# Changing a minibinder against an SCP2 domain-containing protein, one residue at a time

The target was an SCP2 domain-containing protein from Alcaligenaceae, and the sequence used here may represent just one domain of it. The binding site lay mostly in the C-terminal part of that sequence, across helices, a short strand and the adjoining loops.

Target sequence: MEPQAMPARDMSGAQLAQRFCSRALSFSRPRLVNMDMLLRFGAHPVLVRIRDGRVASAETPAAPLPSCDVSLQASEQAWSRFWLAVPEAGWHDIFALSKRGELSIQGNLQPLMAHLQFVKDLLAIPREAQA

Starting minibinder, 66 residues: ESEIRSLFEAMEELFGDDEESEEAREIAKQFERYVEAAERGDPSAPEAREAFLRAFQKFLEDQQNR

A model of the two together, with the target as the first chain:
């Protein structure tokens, strides 16, 4: 039996984090983006350190409240819907999720908003290929 | 160029059906001031951008707390 890729809808927070981290390390853009971003997939945190437009590290932090510039927290289900190949309206964008109460954005919004397209592209890298 | 478009899209997602709220109108006014200053190369554009981002952040914090 060939192993089948698990669809995002069935993934735990740890599995969502692993998919993001494995893809994030090759993500880059020709922009001078420098920020630390904390992502929470349900209860599972990933600290993303971005330096000169590259993901220098993406890993579960050792401390429960790591230092970061901005944090994005949502349930496993919200991230799973966001990462579908064709997300439903309202689940397709971090501000749409925020408006629905499904994603919390906290911290310093200035680097996030200054580089918003970079962040949107980065957050979308786990998105499924369209079947 | 793409920052202003991305900011406009973010505002559309958050305010698209709440145009009458005083908070939404104030943030939209600050966004317009920033865009106008940026388009004409006004030296006040960075300050206008900062004012807009502070208002936007306050709105998000308030929305998340209801």
């Amino acid at each position: 039996m060939e192993p089948q890729a698990m669809p995002a809808r069935d993934m735990s927070g740890a599995q969502l984090a692993q998919r993001f981290c494995s893809r994030a390390l090759s993500f880059s853009r020709p922009r001078l983006v420098n920020m630390d971003m904390l992502l929470r997939f349900g209860a599972h945190p990933v600290l993303v350190r971005i330096r000169d437009g590259r993901v220098a590290s993406a890993e579960t932090p050792a401390a429960p409240l790591p230092s970061c510039d901005v944090s994005l927290q949502a349930s496993e289900q919200a991230w799973s819907r966001f990462w579908l190949a064709v997300p439903e309206a309202g689940w397709h964008d971090i501000f749409a999720l925020s408006k629905r109460g499904e994603l919390s954005i906290q911290g310093n919004l200035q680097p996030l908003m200054a580089h918003l397209q970079f962040v949107k592209d980065l957050l979308a890298i786990p998105r499924e290929a369209q079947a | 160029e793409s920052e202003i478009r991305s900011l406009f899209e973010a505002m559309e997602e958050l305010f698209g059906d709440d145009e009458e709220s005083e908070e939404a109108r104030e943030i939209a006014k600050q966004f317009e001031r920033y865009v106008e200053a940026a388009e004409r190369g006004d030296p006040s554009a960075p300050e206008a951008r900062e004012a807009f981002l502070r208002a936007f952040q306050k709105f998000l914090e308030d929305q998340q707390n209801r």

The binder met this site mainly with its first and third helices. The first lay against target Phe95, Met113 and Leu116, while the third ran past target Met113, Gln110 and Leu109 to the strand at Ile105. Every structure and every effect on binding described here came from computation, so each is a plausible estimate and none is a measurement.

Each mutant carried a single change to the parent sequence, meaning the best design up to that point.

1. Changing glutamate 13 to asparagine in the binder's first helix was computed to be favorable. Glu13 had hydrogen-bonded to target His92, but it also held a negative charge close to target Asp93. Asn13 kept the His92 bond, still lay against target Phe95 and Ala96, and formed a hydrogen bond to Asp93. The neutral amide probably helped by turning a repulsion into an attraction. Nearby, target Lys99 lost its salt bridge with binder Asp17 and bonded to the backbone of binder Phe15. This mutant became the parent sequence.

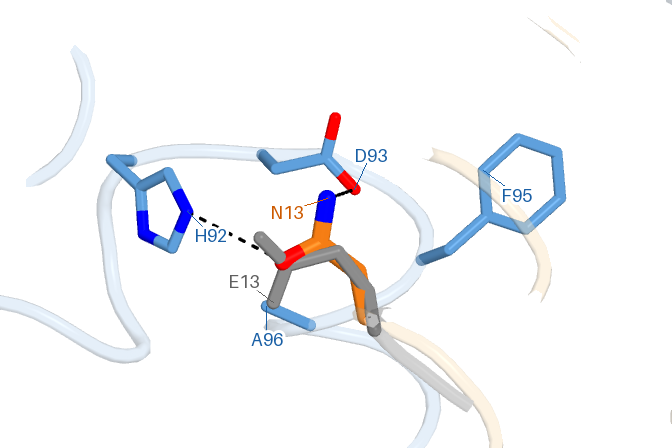
Glutamate 13 to asparagine, with the old side chain in gray, the new one in orange, and target His92, Asp93, Phe95 and Ala96 in blue. Dashes in these pictures mark polar contacts in a single prediction; the text goes by what most predictions agree on, which may be fewer bonds.

2. In the third helix, arginine 49 to phenylalanine gave a predicted gain. The arginine had only grazed target Gln110 and Ala114, whereas the ring settled against target Met113 and Ala114. A nonpolar side chain presumably suited this greasy patch better than a charged one. Binder Glu3 also came into contact with target Arg31 and His115 and hydrogen-bonded to the backbone of target Leu116. The change was carried forward alongside Asn13.

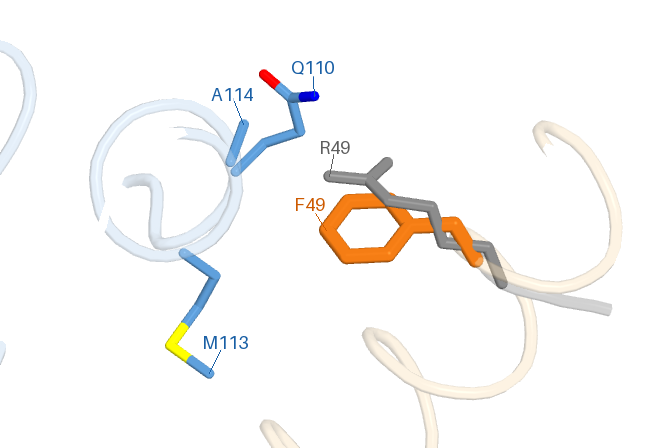
Arginine 49 to phenylalanine, shown with target Gln110, Met113 and Ala114.

3. Near the end of the third helix, glutamine 63 to tyrosine was predicted to destabilize the complex. Both side chains rested against target Lys99, and the tyrosine added a hydrogen bond to its backbone. Binder Leu14 also reached that lysine, but the salt bridge to it from binder Asp18 disappeared. The bulky ring may have disturbed the arrangement around Lys99 at a cost greater than the new bond repaid. Gln63 stayed.

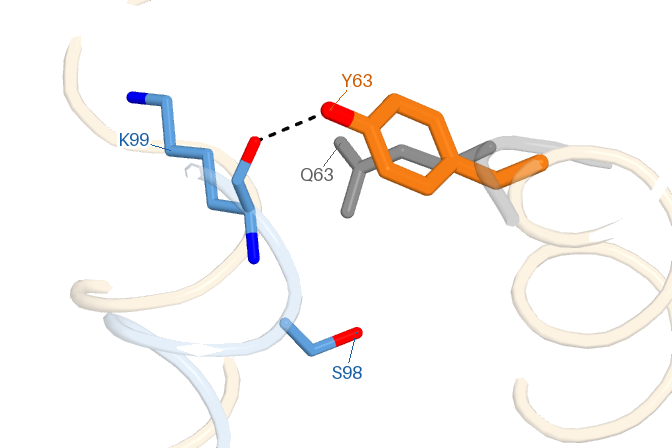
Glutamine 63 to tyrosine, beside target Ser98 and Lys99.

4. Leucine 53 to valine, also in the third helix, was predicted to stabilize the complex. Leucine had touched target Gln110 and Met113, and the shorter valine touched these and Leu109 as well. Binder Glu50 gained contact with Gln110, including a hydrogen bond from its own backbone, and binder Gln57 bonded to the Leu109 backbone. Against that, binder Leu60 parted from target Leu109 and binder Glu3 from target His115. A smaller side chain may have let this stretch of helix seat more snugly. Val53 joined the parent sequence.

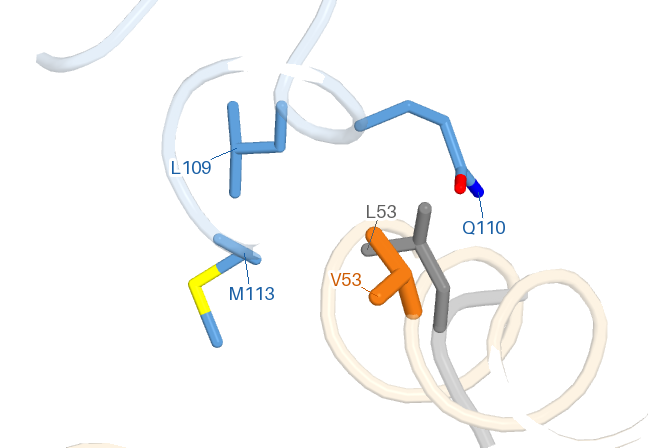
Leucine 53 to valine, with target Leu109, Gln110 and Met113.

5. One position earlier, phenylalanine 52 to valine produced a large predicted loss. The ring had pressed against target Met113, which valine could hardly reach. Binder Glu50 lost its hold on target Gln110, and the backbone of binder Phe15 lost its bond to target Lys99. New contacts from binder Glu3 and Leu14 did not make up the difference. The ring's bulk probably helped cover Met113 and may also have braced the binder's helices. Phe52 was retained.

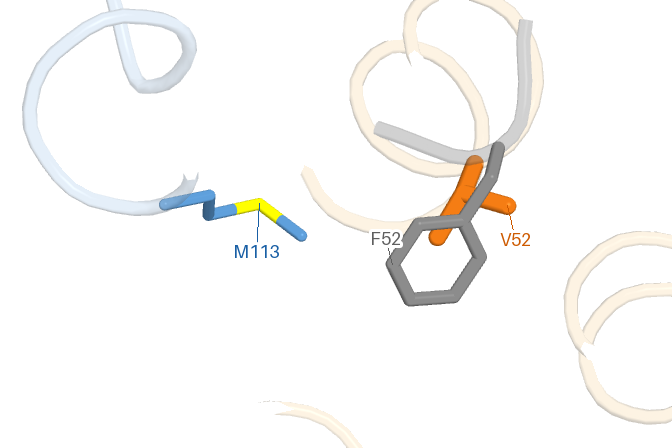
Phenylalanine 52 to valine, next to target Met113.

6. Changing phenylalanine 49 to leucine was computed to be roughly neutral. Leucine kept the contact with target Ala114 and gave up the one with Met113. In the first helix, binder Glu3, Leu7 and Leu14 gained contacts with target His115, Leu116 and Phe95, respectively. This suggested that nonpolar character mattered more at position 49 than an aromatic ring did. With no clear advantage for leucine, the parent sequence kept Phe49.

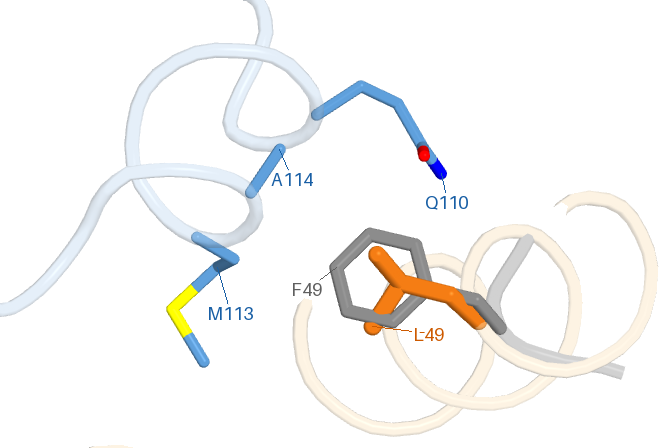
Phenylalanine 49 to leucine, with target Gln110, Met113 and Ala114.

7. Alanine 10 to histidine, in the first helix, was computed to be strongly unfavorable. The alanine's methyl group had sat against target Phe95. The mutant could not be placed on the target with any confidence, so there were no new contacts to interpret. A likely explanation was that the larger, more polar ring had no room where the helix came so close to the target. The change was dropped.

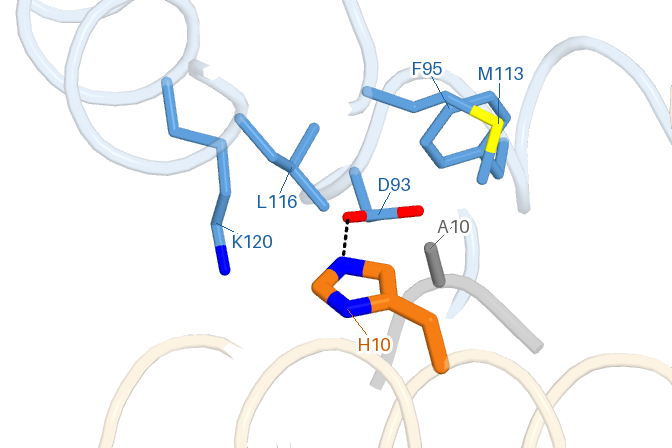
Alanine 10 to histidine, with target Asp93, Phe95, Met113, Leu116 and Lys120.

8. A change of phenylalanine 56 to tyrosine in the third helix was predicted to destabilize the complex severely. Either ring contacted target Phe95, Leu109 and Met113. Farther along the helix, however, binder Gln57 lost its hydrogen bond to the target Leu109 backbone, binder Leu60 left target Phe95, and binder Gln63 left target Lys99. Burying a hydroxyl without a hydrogen-bond partner is costly, and in this nonpolar pocket the extra group may also have nudged the helix outward. Phe56 remained.

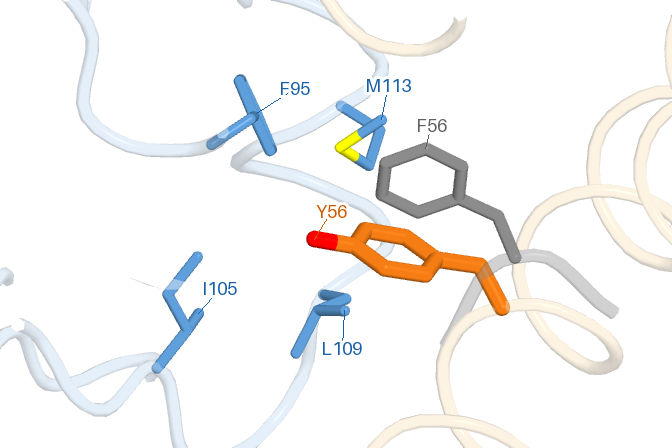
Phenylalanine 56 to tyrosine, among target Phe95, Ile105, Leu109 and Met113.

9. Glutamine 63 to valine brought neither a predicted gain nor a loss. Valine leaned on target Lys99 just as glutamine had. Binder Glu3 and Leu60 regained contact with target His115 and Leu109, respectively, and binder Gln64 hydrogen-bonded to target Ser98, all without evident benefit. Position 63 apparently did not need an amide, and it accepted a compact side chain more readily than the large tyrosine. The parent sequence was unchanged.

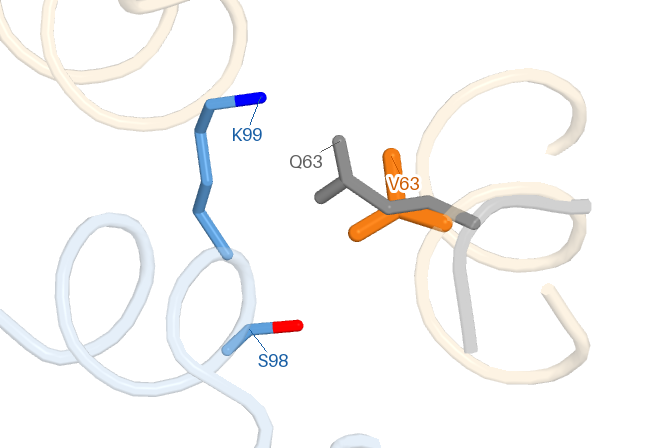
Glutamine 63 to valine, beside target Ser98 and Lys99.

10. In the first helix, leucine 7 to isoleucine left the predicted stability of the complex about the same. Both isomers touched target Met113, and the only added contact was between binder Glu3 and target His115. This spot seemed indifferent to where a medium-sized nonpolar side chain branched. Leu7 was kept.

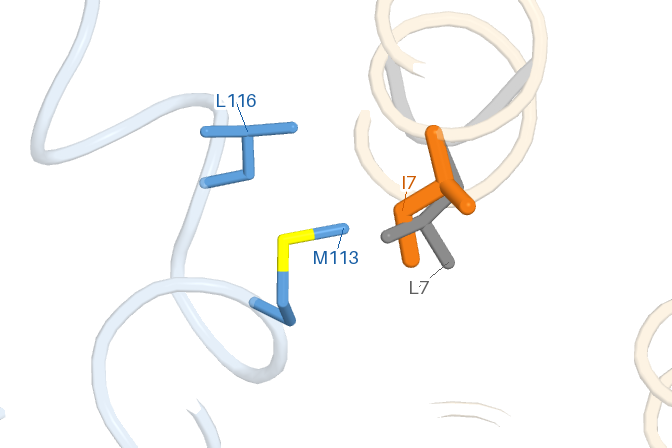
Leucine 7 to isoleucine, with target Met113 and Leu116.

11. At the end of the first helix, phenylalanine 15 to leucine was computed to make little difference. This residue bonded to target Lys99 through its backbone, which leucine did equally well. Binder Glu3 slipped away from target Gln117 at no apparent cost. The ring itself seemed dispensable, but replacing it offered nothing, so Phe15 stayed.

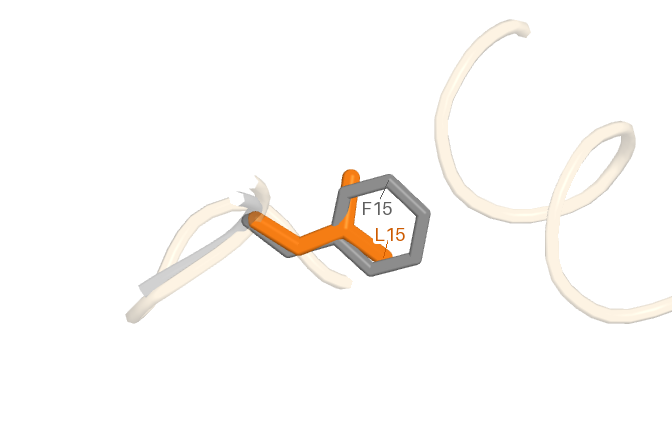
Phenylalanine 15 to leucine, with no target residue close enough to be drawn.

12. Changing phenylalanine 15 to isoleucine was predicted neither to stabilize nor to destabilize the complex appreciably. Again the backbone bond to target Lys99 survived, and again binder Glu3 lost its packing against target Gln117. The position appeared to tolerate hydrophobic side chains of quite different shapes. This mutant was not carried forward.

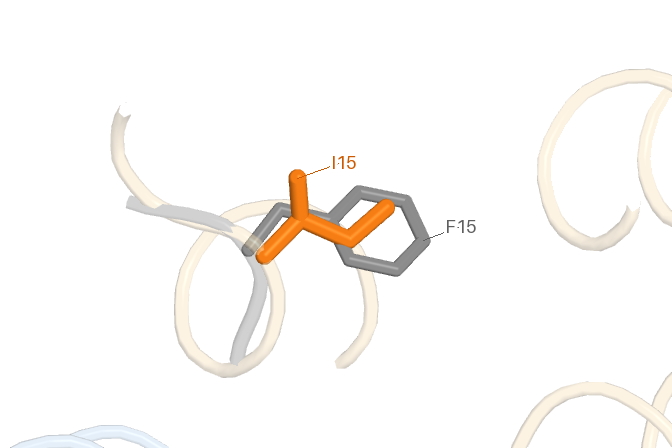
Phenylalanine 15 to isoleucine, with no target residue near enough to appear.

13. Glutamate 50 to glutamine, in the third helix, was computed to be essentially neutral. Both residues lay against target Gln110 and hydrogen-bonded to it through the binder's backbone, and no other contacts shifted. The negative charge presumably contributed little, since neither interaction required it. The parent sequence kept Glu50.

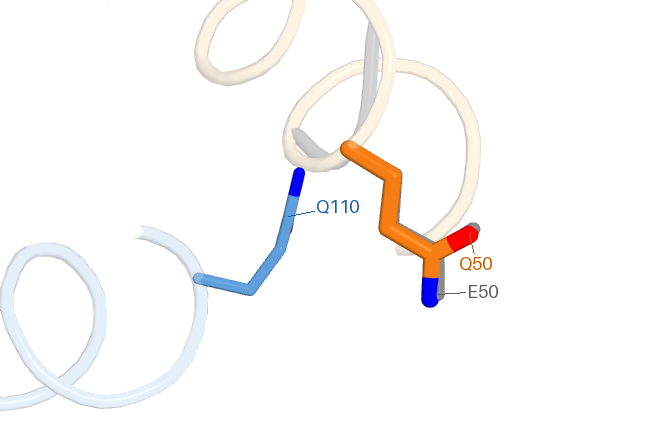
Glutamate 50 to glutamine, next to target Gln110.

14. Near the binder's N-terminus, serine 2 to threonine gave no clear predicted gain or loss. Serine had only brushed target Gln117, and threonine, with its extra methyl group, made fuller contact. So small an addition at the edge of the interface was probably worth little. Ser2 remained.

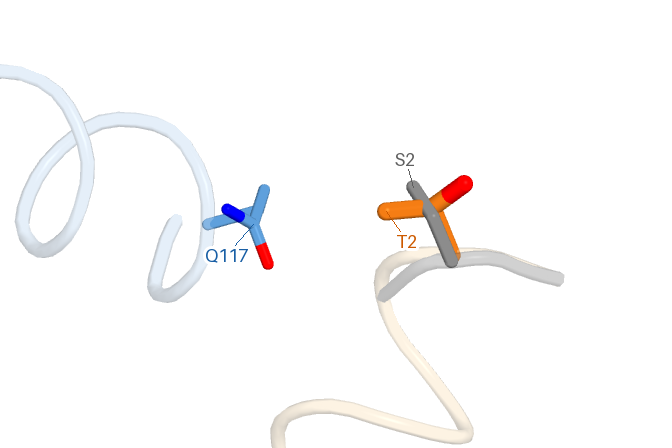
Serine 2 to threonine, beside target Gln117.

15. Changing phenylalanine 15 to glutamate led to a large predicted loss. The parent sequence had a backbone bond from this position to target Lys99, but the mutant yielded no reliable bound arrangement. That contact alone did not explain the result, because glutamate has the same backbone. Since leucine and isoleucine were tolerated, a hydrophobic side chain here may have supported the binder's own core, where a charge would be disruptive. The change was discarded.

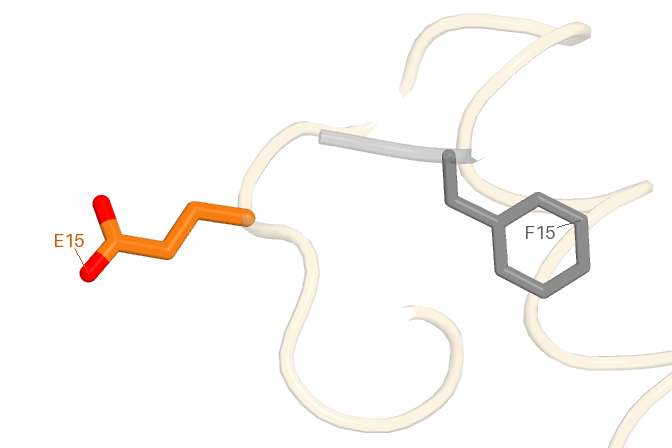
Phenylalanine 15 to glutamate, laid onto the parent sequence's pose, with no target residue close enough to be drawn.

16. At the start of the first helix, glutamate 3 to aspartate was computed to be neither favorable nor unfavorable. Glutamate had touched target Arg31 and Gln117 and hydrogen-bonded to the backbone of target Leu116 and Gln117. The shorter aspartate exchanged these interactions for a salt bridge with Arg31, apparently an even trade. Glu3 was retained.

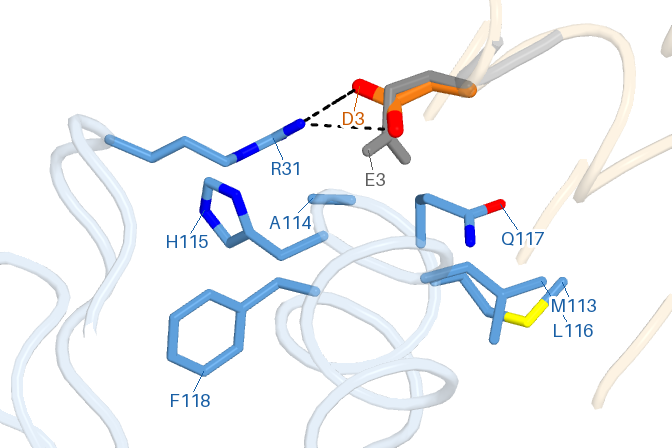
Glutamate 3 to aspartate, with target Arg31 and the target stretch from Met113 to Phe118.

The best design overall was mutant 4, which combined glutamate 13 to asparagine, arginine 49 to phenylalanine and leucine 53 to valine. It showed a large predicted gain over the starting design, and its interface was modelled with confidence.

Final sequence: ESEIRSLFEAMENLFGDDEESEEAREIAKQFERYVEAAERGDPSAPEAFEAFVRAFQKFLEDQQNR

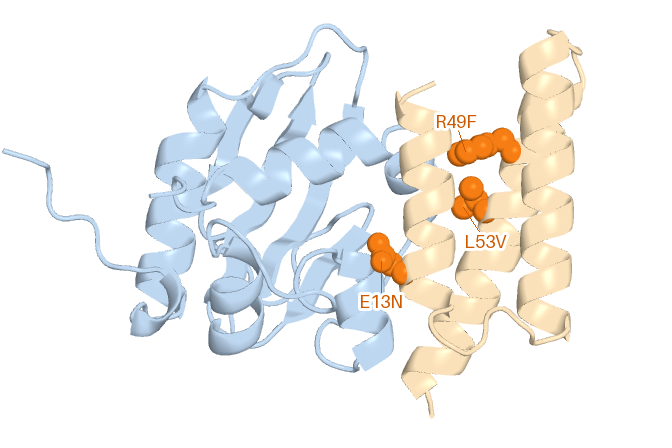
The whole final complex, with the target in pale blue, the binder in pale orange, and the side chains that differ from the start as orange spheres.

Taken together, the predictions favored a binder that covered the target's hydrophobic Phe95, Leu109, Met113 and Ala114 with nonpolar side chains of well-matched size. On the binder, that meant a small alanine at position 10, phenylalanines at 52 and 56, a compact valine at 53, phenylalanine or leucine at 49, and leucine or isoleucine at 7. Around this center they favored a neutral hydrogen-bonding residue at binder position 13, facing target Asp93. The modelled rim also held salt bridges from binder Glu9 to target Lys120 and from binder Asp18 to target Lys99, plus bonds from binder Gln57 and Gln64 to the target backbone, although none of these binder residues was changed to test its worth.

Binder positions 2, 3 and 50 accepted conservative changes, and position 63 accepted valine. What the predictions disfavored in the binder was a bulky polar ring at 10, a negative charge at 13, a charge in place of the hydrophobic residue at 15, too little bulk at 52, a hydroxyl on the ring at 56, and a large aromatic side chain at 63.